The target is endoribonuclease YbeY from Candidatus Uhrbacteria.

Target sequence: MITFEIEQDLVPKSSRLSGERLAAIAHAVSMREGADRGTIGVSFVDDAEIQRLNRLYRNKDKVTDVLSFASDYVEQTGHLGDVIIDFAQAERQAEGDIELELTDLLVHGILHVLGYDHEEPTDAERMFPLQDAIVADVL

Starting nanobody, numbered sequentially along the chain: QVQLQESGGGLVQAGGSLRLSCAVSGITRRISRAYWYRQAPGKQRELVAIILKDGSTLYADSAKGRFTISRDNTKNTVYLQMDNLKPEDTAVYYCNAGVLLKGYWGQGTQVTVSS

In silico complex, binder last:
Amino acid sequence: MITFEIEQDLVPKSSRLSGERLAAIAHAVSMREGADRGTIGVSFVDDAEIQRLNRLYRNKDKVTDVLSFASDYVEQTGHLGDVIIDFAQAERQAEGDIELELTDLLVHGILHVLGYDHEEPTDAERMFPLQDAIVADVL
Amino acid sequence: QVQLQESGGGLVQAGGSLRLSCAVSGITRRISRAYWYRQAPGKQRELVAIILKDGSTLYADSAKGRFTISRDNTKNTVYLQMDNLKPEDTAVYYCNAGVLLKGYWGQGTQVTVSS
Repeated sequence: MITFEIEQDLVPKSSRLSGERLAAIAHAVSMREGADRGTIGVSFVDDAEIQRLNRLYRNKDKVTDVLSFASDYVEQTGHLGDVIIDFAQAERQAEGDIELELTDLLVHGILHVLGYDHEEPTDAERMFPLQDAIVADVL
Repeated sequence: QVQLQESGGGLVQAGGSLRLSCAVSGITRRISRAYWYRQAPGKQRELVAIILKDGSTLYADSAKGRFTISRDNTKNTVYLQMDNLKPEDTAVYYCNAGVLLKGYWGQGTQVTVSS
């Protein structure tokens, strides 16, 4: 249902999300969020680039682990949005399991692209249990 | 076995302060997200505050400006500092902490604010 356009050149081969893992993520999201169709762009960047994007688009001049951008023109383009992950930050916070960390960050970003947020406590109560359930499905 | 213990509740006069603690033991990974809830007699349980893995915080309207959630990852402990307490803050306060994709609940700690 959901497909990815992914670029992982900055990620060491041993840490990359496999095609099998990506397919499992797409399936788990589709089963829980219904029949959404479209492409999500996924890319990895370094600390400098994610800080630049965070400043430019969120007015926060600091490194963050993931940024997400939902498209306003899904029906016209089939593009749902983009998820941008800082691999270096993911590595720093992974606690020894980079594959789990990247999976969690990607699912978090996908949910933002699909319209979830956590700016208010009630939204967070909706989003985070769903995020955890999808990640558990993939493991 | 993951265990979660709230403490710091008690009886306090209006205008006073309390600090609640939520200590999580038996874990091999950091607490991901943590929540404080409260339930007054005869009312539904309500969310008070959330703290995320990165330390960022969210507050219900009833808590903004008076309560502060915080965490100490070296002690695996989450705190709720409650200032300027009012009788309507009287409730059992519950901590929920996420570890390895599961949420764990404590037994609750009673906060009673006298007028």

All structures and binding outcomes here come from computational predictions of the complex, and none has been measured.

The first trial mutates arginine 29 to leucine in the binder's CDR1, and predicted binding is greatly reduced. Arg29 forms a salt bridge with the target's loop residue Glu95, rests against it and hydrogen bonds to the backbone of Ala94. Leucine can supply neither polar interaction, which may be why the variant cannot be placed reliably on the target.

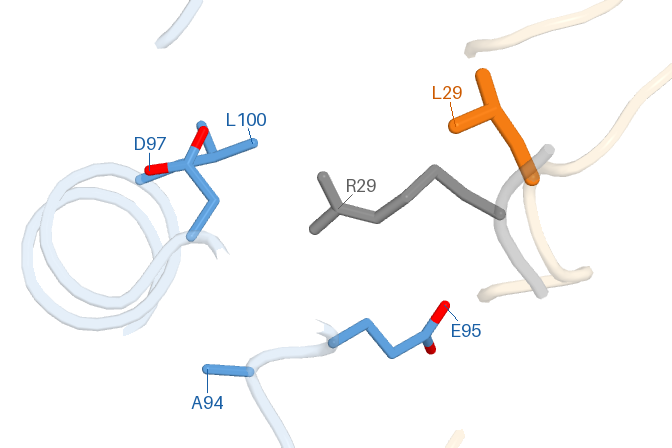
Arginine 29 to leucine, overlaid on the earlier pose near target Ala94 and Glu95, with the old side chain gray, the new one orange and target residues blue. Here and below, any dashes link polar atoms that lie close in one sampled model; the text goes by what most predictions agree on, which may be fewer bonds.

Changing tyrosine 35 to phenylalanine in CDR1 together with leucine 52 to methionine in CDR2 gives a far poorer predicted binder. Leu52 sits against the target's helical Phe128, which Tyr35 only grazes. Both substitutions look conservative, one removing a hydroxyl and the other making a hydrophobic side chain more flexible. Yet no dependable binding mode emerges, and either could be responsible.

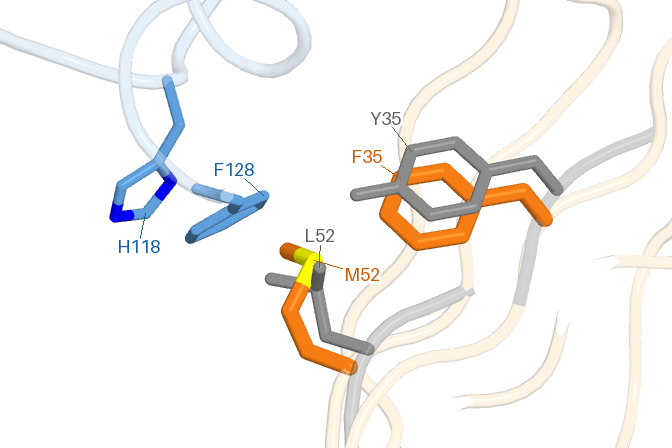
Tyrosine 35 to phenylalanine and leucine 52 to methionine, with target His118 and Phe128.

With arginine 30 to serine and arginine 33 to tyrosine, both in CDR1, the modelled interface deteriorates sharply. Arg30 lies against the target's Glu95 and hydrogen bonds to it through its own backbone, while Arg33 leans on Phe128 and forms a salt bridge with Asp132. The variant's placement is uncertain. Removing positive charge opposite an acidic surface is a plausible cause, though this trial cannot separate the mutations.

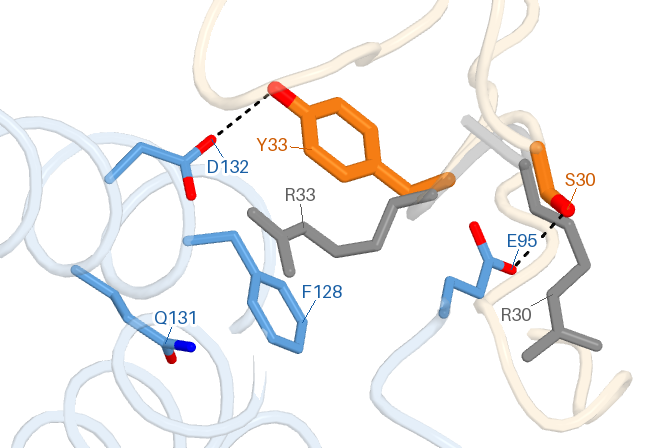
Arginine 30 to serine and arginine 33 to tyrosine, with target Glu95, Phe128 and Asp132.

For arginine 29 to phenylalanine, the predicted effect is strongly negative. An aromatic ring offers plenty of surface but cannot reproduce the arginine's salt bridge to target Glu95 or its hydrogen bond to Ala94. As with leucine, the complex is not modelled convincingly, so added hydrophobic bulk seems no substitute.

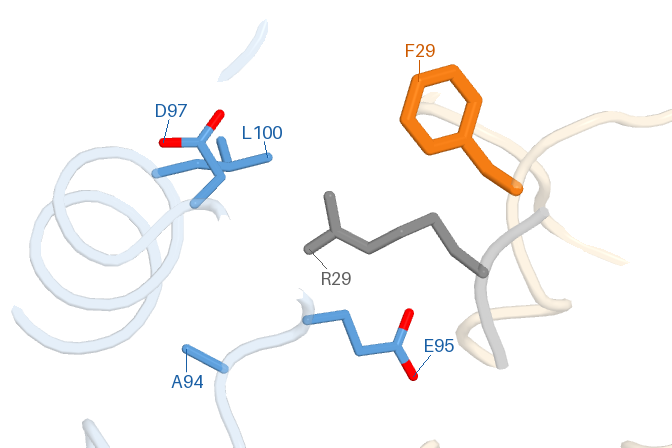
Arginine 29 to phenylalanine, near target Ala94, Glu95, Asp97 and Leu100.

Mutating arginine 29 to tyrosine also leaves predicted binding much reduced. Tyrosine can donate a hydrogen bond, but it is rigid and uncharged, and again no trustworthy pose results. Taken together, the replacements suggest that the target's acidic loop around Glu95 prefers arginine's combination of reach, charge and hydrogen bonding.

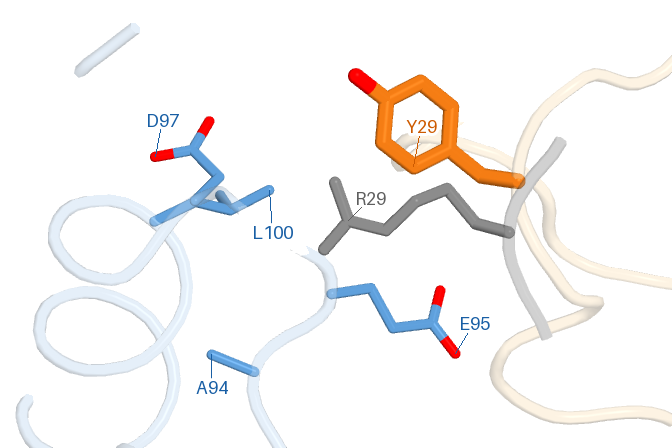
Arginine 29 to tyrosine, near target Ala94, Glu95, Asp97 and Leu100.

Next comes arginine 30 to lysine, with predicted binding essentially unchanged. Lys30 keeps both the backbone hydrogen bond to target Glu95 and the close contact with it. A bond made by the main chain needs no particular side chain, which probably explains the tolerance. The starting nanobody remains the best design so far.

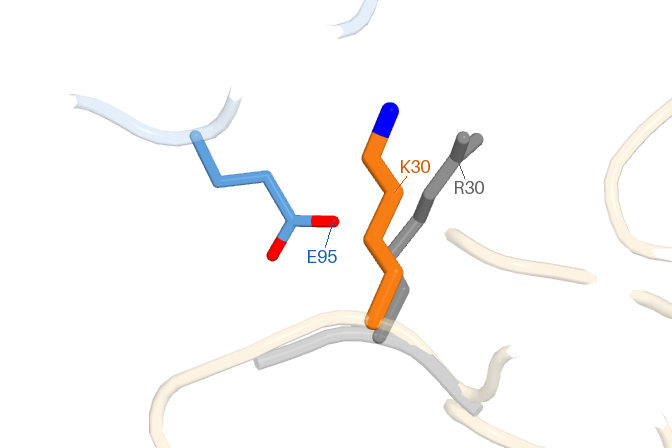
Arginine 30 to lysine, beside target Glu95.

Tyrosine 35 to leucine makes a much poorer predicted binder. Tyr35 has only a glancing contact with target Phe128, so the contacts do not explain why the variant has no reliable pose. The tyrosine may support the binder's own structure. Its loss could also account for the earlier result with phenylalanine 35 and methionine 52, although that is unproven.

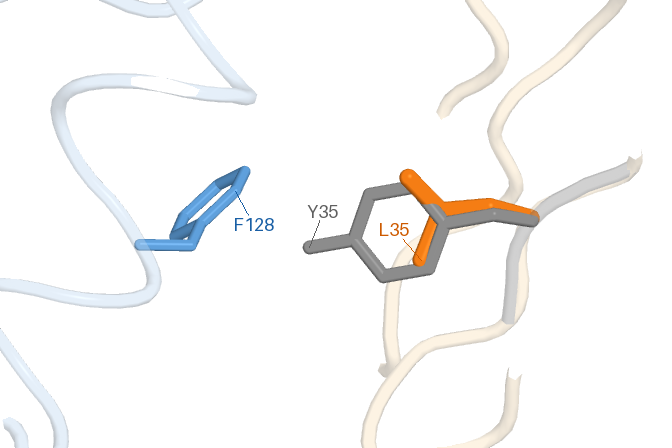
Tyrosine 35 to leucine, overlaid on the earlier pose beside target Phe128.

When CDR2 takes leucine 58 to lysine, the modelled interface deteriorates severely. Leu58 rests against Glu119 in a target loop. Lysine might seem a natural partner for glutamate, but the prediction finds no credible arrangement for this variant. The existing contact probably depends on leucine's shape and nonpolar surface, which an opposite charge does not replace.

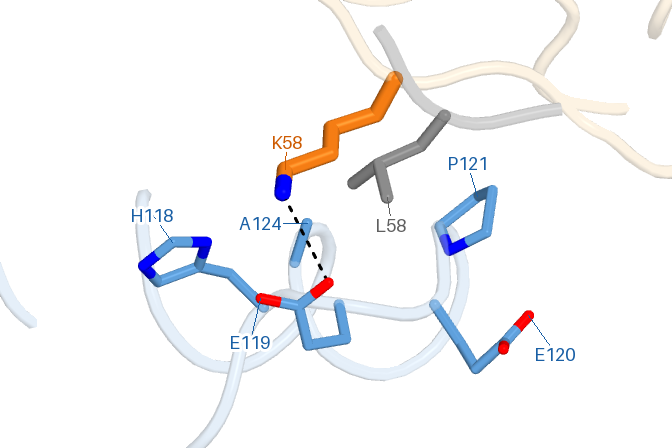
Leucine 58 to lysine, near target His118, Glu119, Glu120 and Pro121.

Glycine 103 to serine, in CDR3, has a positive predicted effect. Neither residue makes a consistent contact with the target, so direct interactions do not explain the gain. Serine allows fewer backbone conformations than glycine and might steady the loop. The mutation is carried forward into the best design so far.

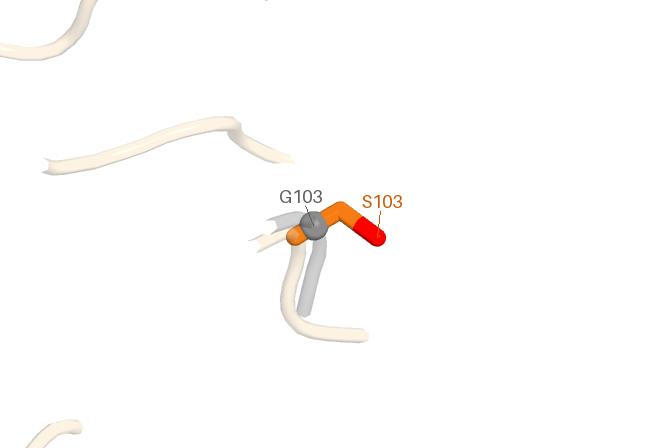
Glycine 103 to serine, with no target residue close enough to be drawn.

On that background, lysine 53 to arginine in CDR2 improves the modelled interface. In the Ser103 design, Lys53 forms salt bridges with the target's Glu95 and Glu101. Arg53 keeps the one to the helical Glu101 and exchanges Glu95 for Asp65. Its longer side chain and broad guanidinium group may fit this cluster of carboxylates better. Arg53 joins Ser103 in the best design so far.

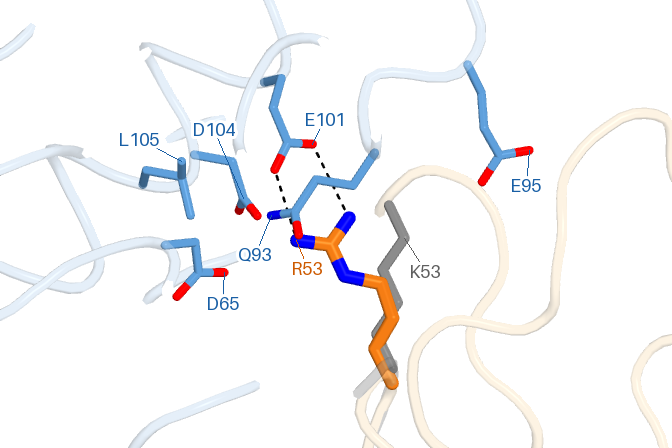
Lysine 53 to arginine, among target Asp65, Gln93, Glu95 and Glu101.

Taking the same position from arginine 53 to histidine reduces predicted binding. The salt bridges to target Asp65 and Glu101 disappear, and His53 merely brushes Asp65 and Gln93. Histidine is shorter and mostly uncharged at neutral pH, so the comparison with lysine and arginine suggests a need for both length and positive charge. Arg53 stays.

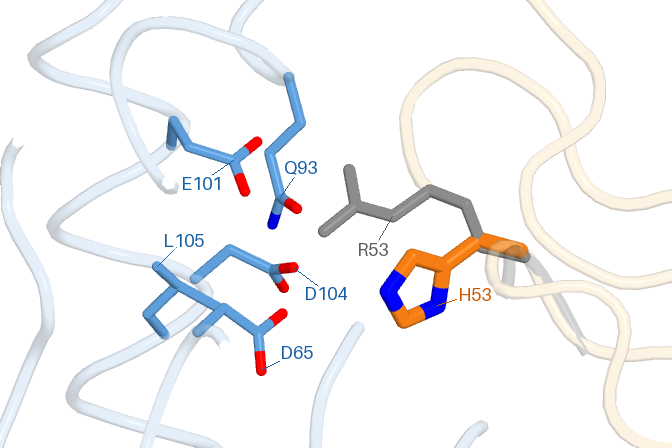
Arginine 53 to histidine, near target Asp65, Gln93 and Glu101.

The combination of arginine 33 to aspartate and leucine 58 to isoleucine has a large negative predicted effect. Arg33 normally contacts target Phe128 and pairs with Asp132, which an aspartate would be expected to repel. Leu58 now lies against both Glu119 and Pro121, and isoleucine's different branching could disturb that fit. Charge reversal is the more obvious suspect, but the pose is unresolved and neither mutation is tested alone.

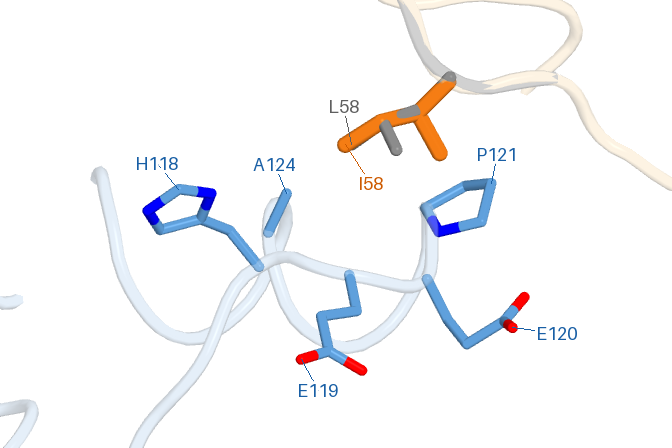
Leucine 58 to isoleucine, overlaid on the earlier pose near target Glu119 and Pro121.

Predicted binding is also far lower with leucine 58 to tyrosine plus leucine 100 to isoleucine in CDR3. The binder's Leu100 makes only a marginal contact with the target's own Leu100, whereas Leu58 is settled against Glu119 and Pro121. A bulky ring might crowd that spot, and every replacement of Leu58 has come with an unreliable pose. Still, Ile100 may contribute here.

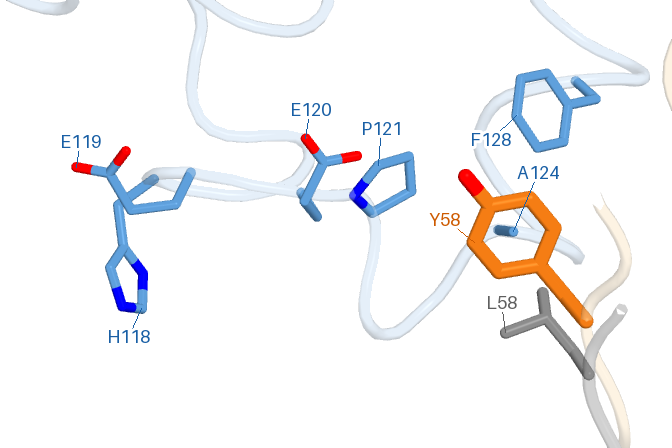
Leucine 58 to tyrosine, near target Glu119, Pro121 and Phe128.

Pairing arginine 30 to serine with glycine 98 to serine in CDR3 yields a better predicted binder. Ser30 preserves the backbone hydrogen bond to target Glu95 and adds a side-chain hydrogen bond where arginine simply lay against it. Ser98 comes into light contact with Asp132, while Gly98 had no lasting contact. Elsewhere, Arg53 loses its salt bridge to Asp65.

The new hydrogen bond is an appealing explanation, but the gain belongs to the pair, and both serines enter the best design so far. Since Ser30 is tolerated here, Tyr33 becomes the likelier cause of the earlier loss with serine 30 and tyrosine 33, though the backgrounds differ.

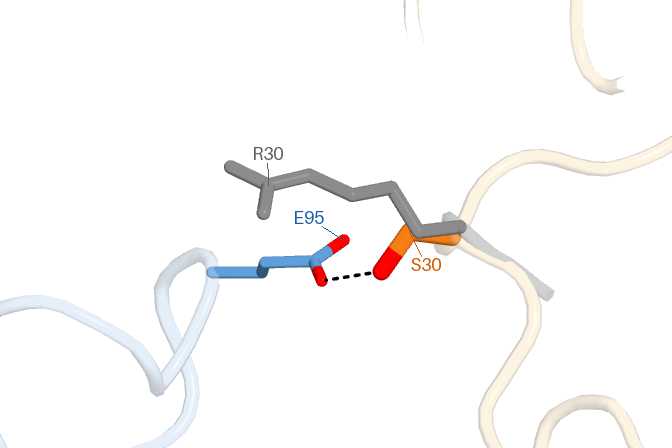
Arginine 30 to serine, beside target Glu95.

After leucine 100 to asparagine, predicted binding is about the same. Like leucine, asparagine only skims the target's Leu100, suggesting that little depends on hydrophobic character at this edge of the interface. The binder's Arg29 regains a hydrogen bond to the Ala94 backbone while losing its close contact with Glu95. The mutation is not kept.

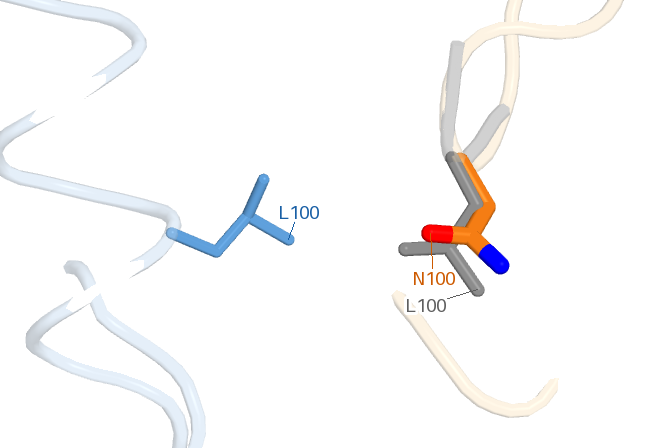
Binder leucine 100 to asparagine, beside the target's Leu100.

Serine 32 to lysine with alanine 34 to glycine, both in CDR1, leaves predicted binding roughly level. Neither original residue contacts the target consistently, nor does Gly34, but Lys32 forms salt bridges with the helical Asp104 and Asp132. Meanwhile the binder's Tyr37 loses its close contact with Glu125, and Ile50 and Leu58 lose theirs with Pro121. The new charge pairs may be offset by this looser fit, and the mutations are not carried forward.

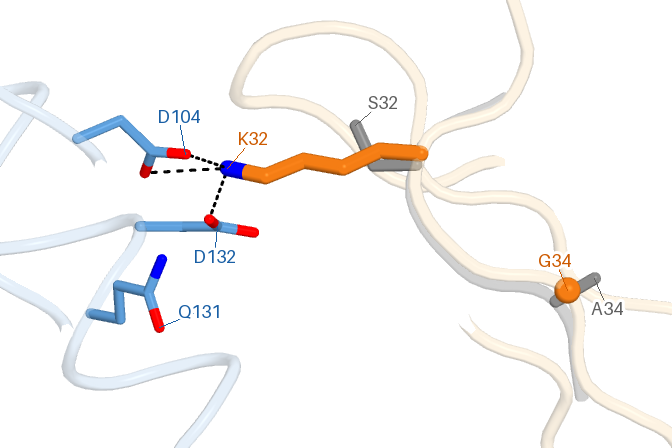
Serine 32 to lysine and alanine 34 to glycine, with target Asp104, Gln131 and Asp132.

Alanine 34 to glycine on its own has a neutral predicted effect. The position still makes no steady target contact, although the binder's Ser98 gains a hydrogen bond to Asp132. The contacts with Pro121 and Glu125 survive, which points to Lys32, alone or combined with Gly34, as the source of their loss in the previous trial. Ala34 is retained.

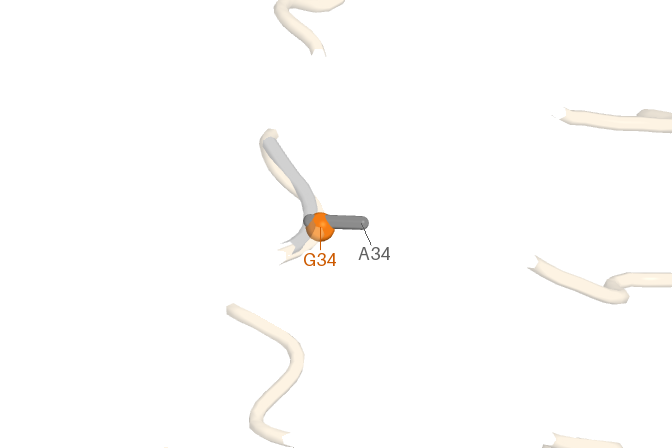
Alanine 34 to glycine, with no target residue near enough to be drawn.

The best design overall carries arginine 30 to serine, lysine 53 to arginine, glycine 98 to serine and glycine 103 to serine. It is a far better predicted binder than the starting nanobody, and its interface is modelled with confidence.

Final sequence: QVQLQESGGGLVQAGGSLRLSCAVSGITRSISRAYWYRQAPGKQRELVAIILRDGSTLYADSAKGRFTISRDNTKNTVYLQMDNLKPEDTAVYYCNASVLLKSYWGQGTQVTVSS

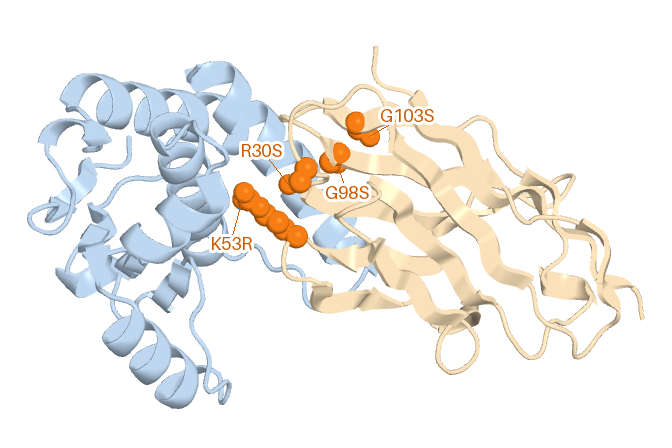
The whole final complex, with the target pale blue, the binder pale orange and the side chains that differ from the start as orange spheres.

Against this largely acidic site, the predictions favor long, positively charged side chains at specific binder positions. Arg33 pairs with target Asp132 and lies against Phe128. Arg53 pairs with Glu101, rests on Gln93 and hydrogen bonds to its backbone. Arg29 ends up against Glu95, hydrogen bonded to that residue's backbone, so its value may lie in reach and hydrogen bonding as much as in a salt bridge. Next to it, position 30 bonds to Glu95 through its main chain and accommodates a small polar serine.

The predictions also favor preserving the close fit along the target's helices and the adjoining loop. Framework Tyr37 hydrogen bonds to Glu125, and Leu47 meets both Pro121 and Glu125. Ile50 sits against Pro121, Leu58 against Glu119 and Pro121, Leu52 against Phe128, and Leu101 against Asp132, Val135 and Ala136. Of these, only Leu58 is mutated alone, so the case for the others rests mainly on their contacts. In CDR3, serine is favored over glycine at 103 and, alongside Ser30, at 98.

The predictions argue against leucine or aromatic residues at 29, histidine at 53 and the loss of Tyr35, however slight its contact looks. Replacing Arg33 is also disfavored, though only in combined mutations. Extra positive charge is not automatically rewarded either: lysine at 58 is strongly disfavored, and the salt bridges from lysine at 32 come with lost contacts elsewhere and no net predicted gain.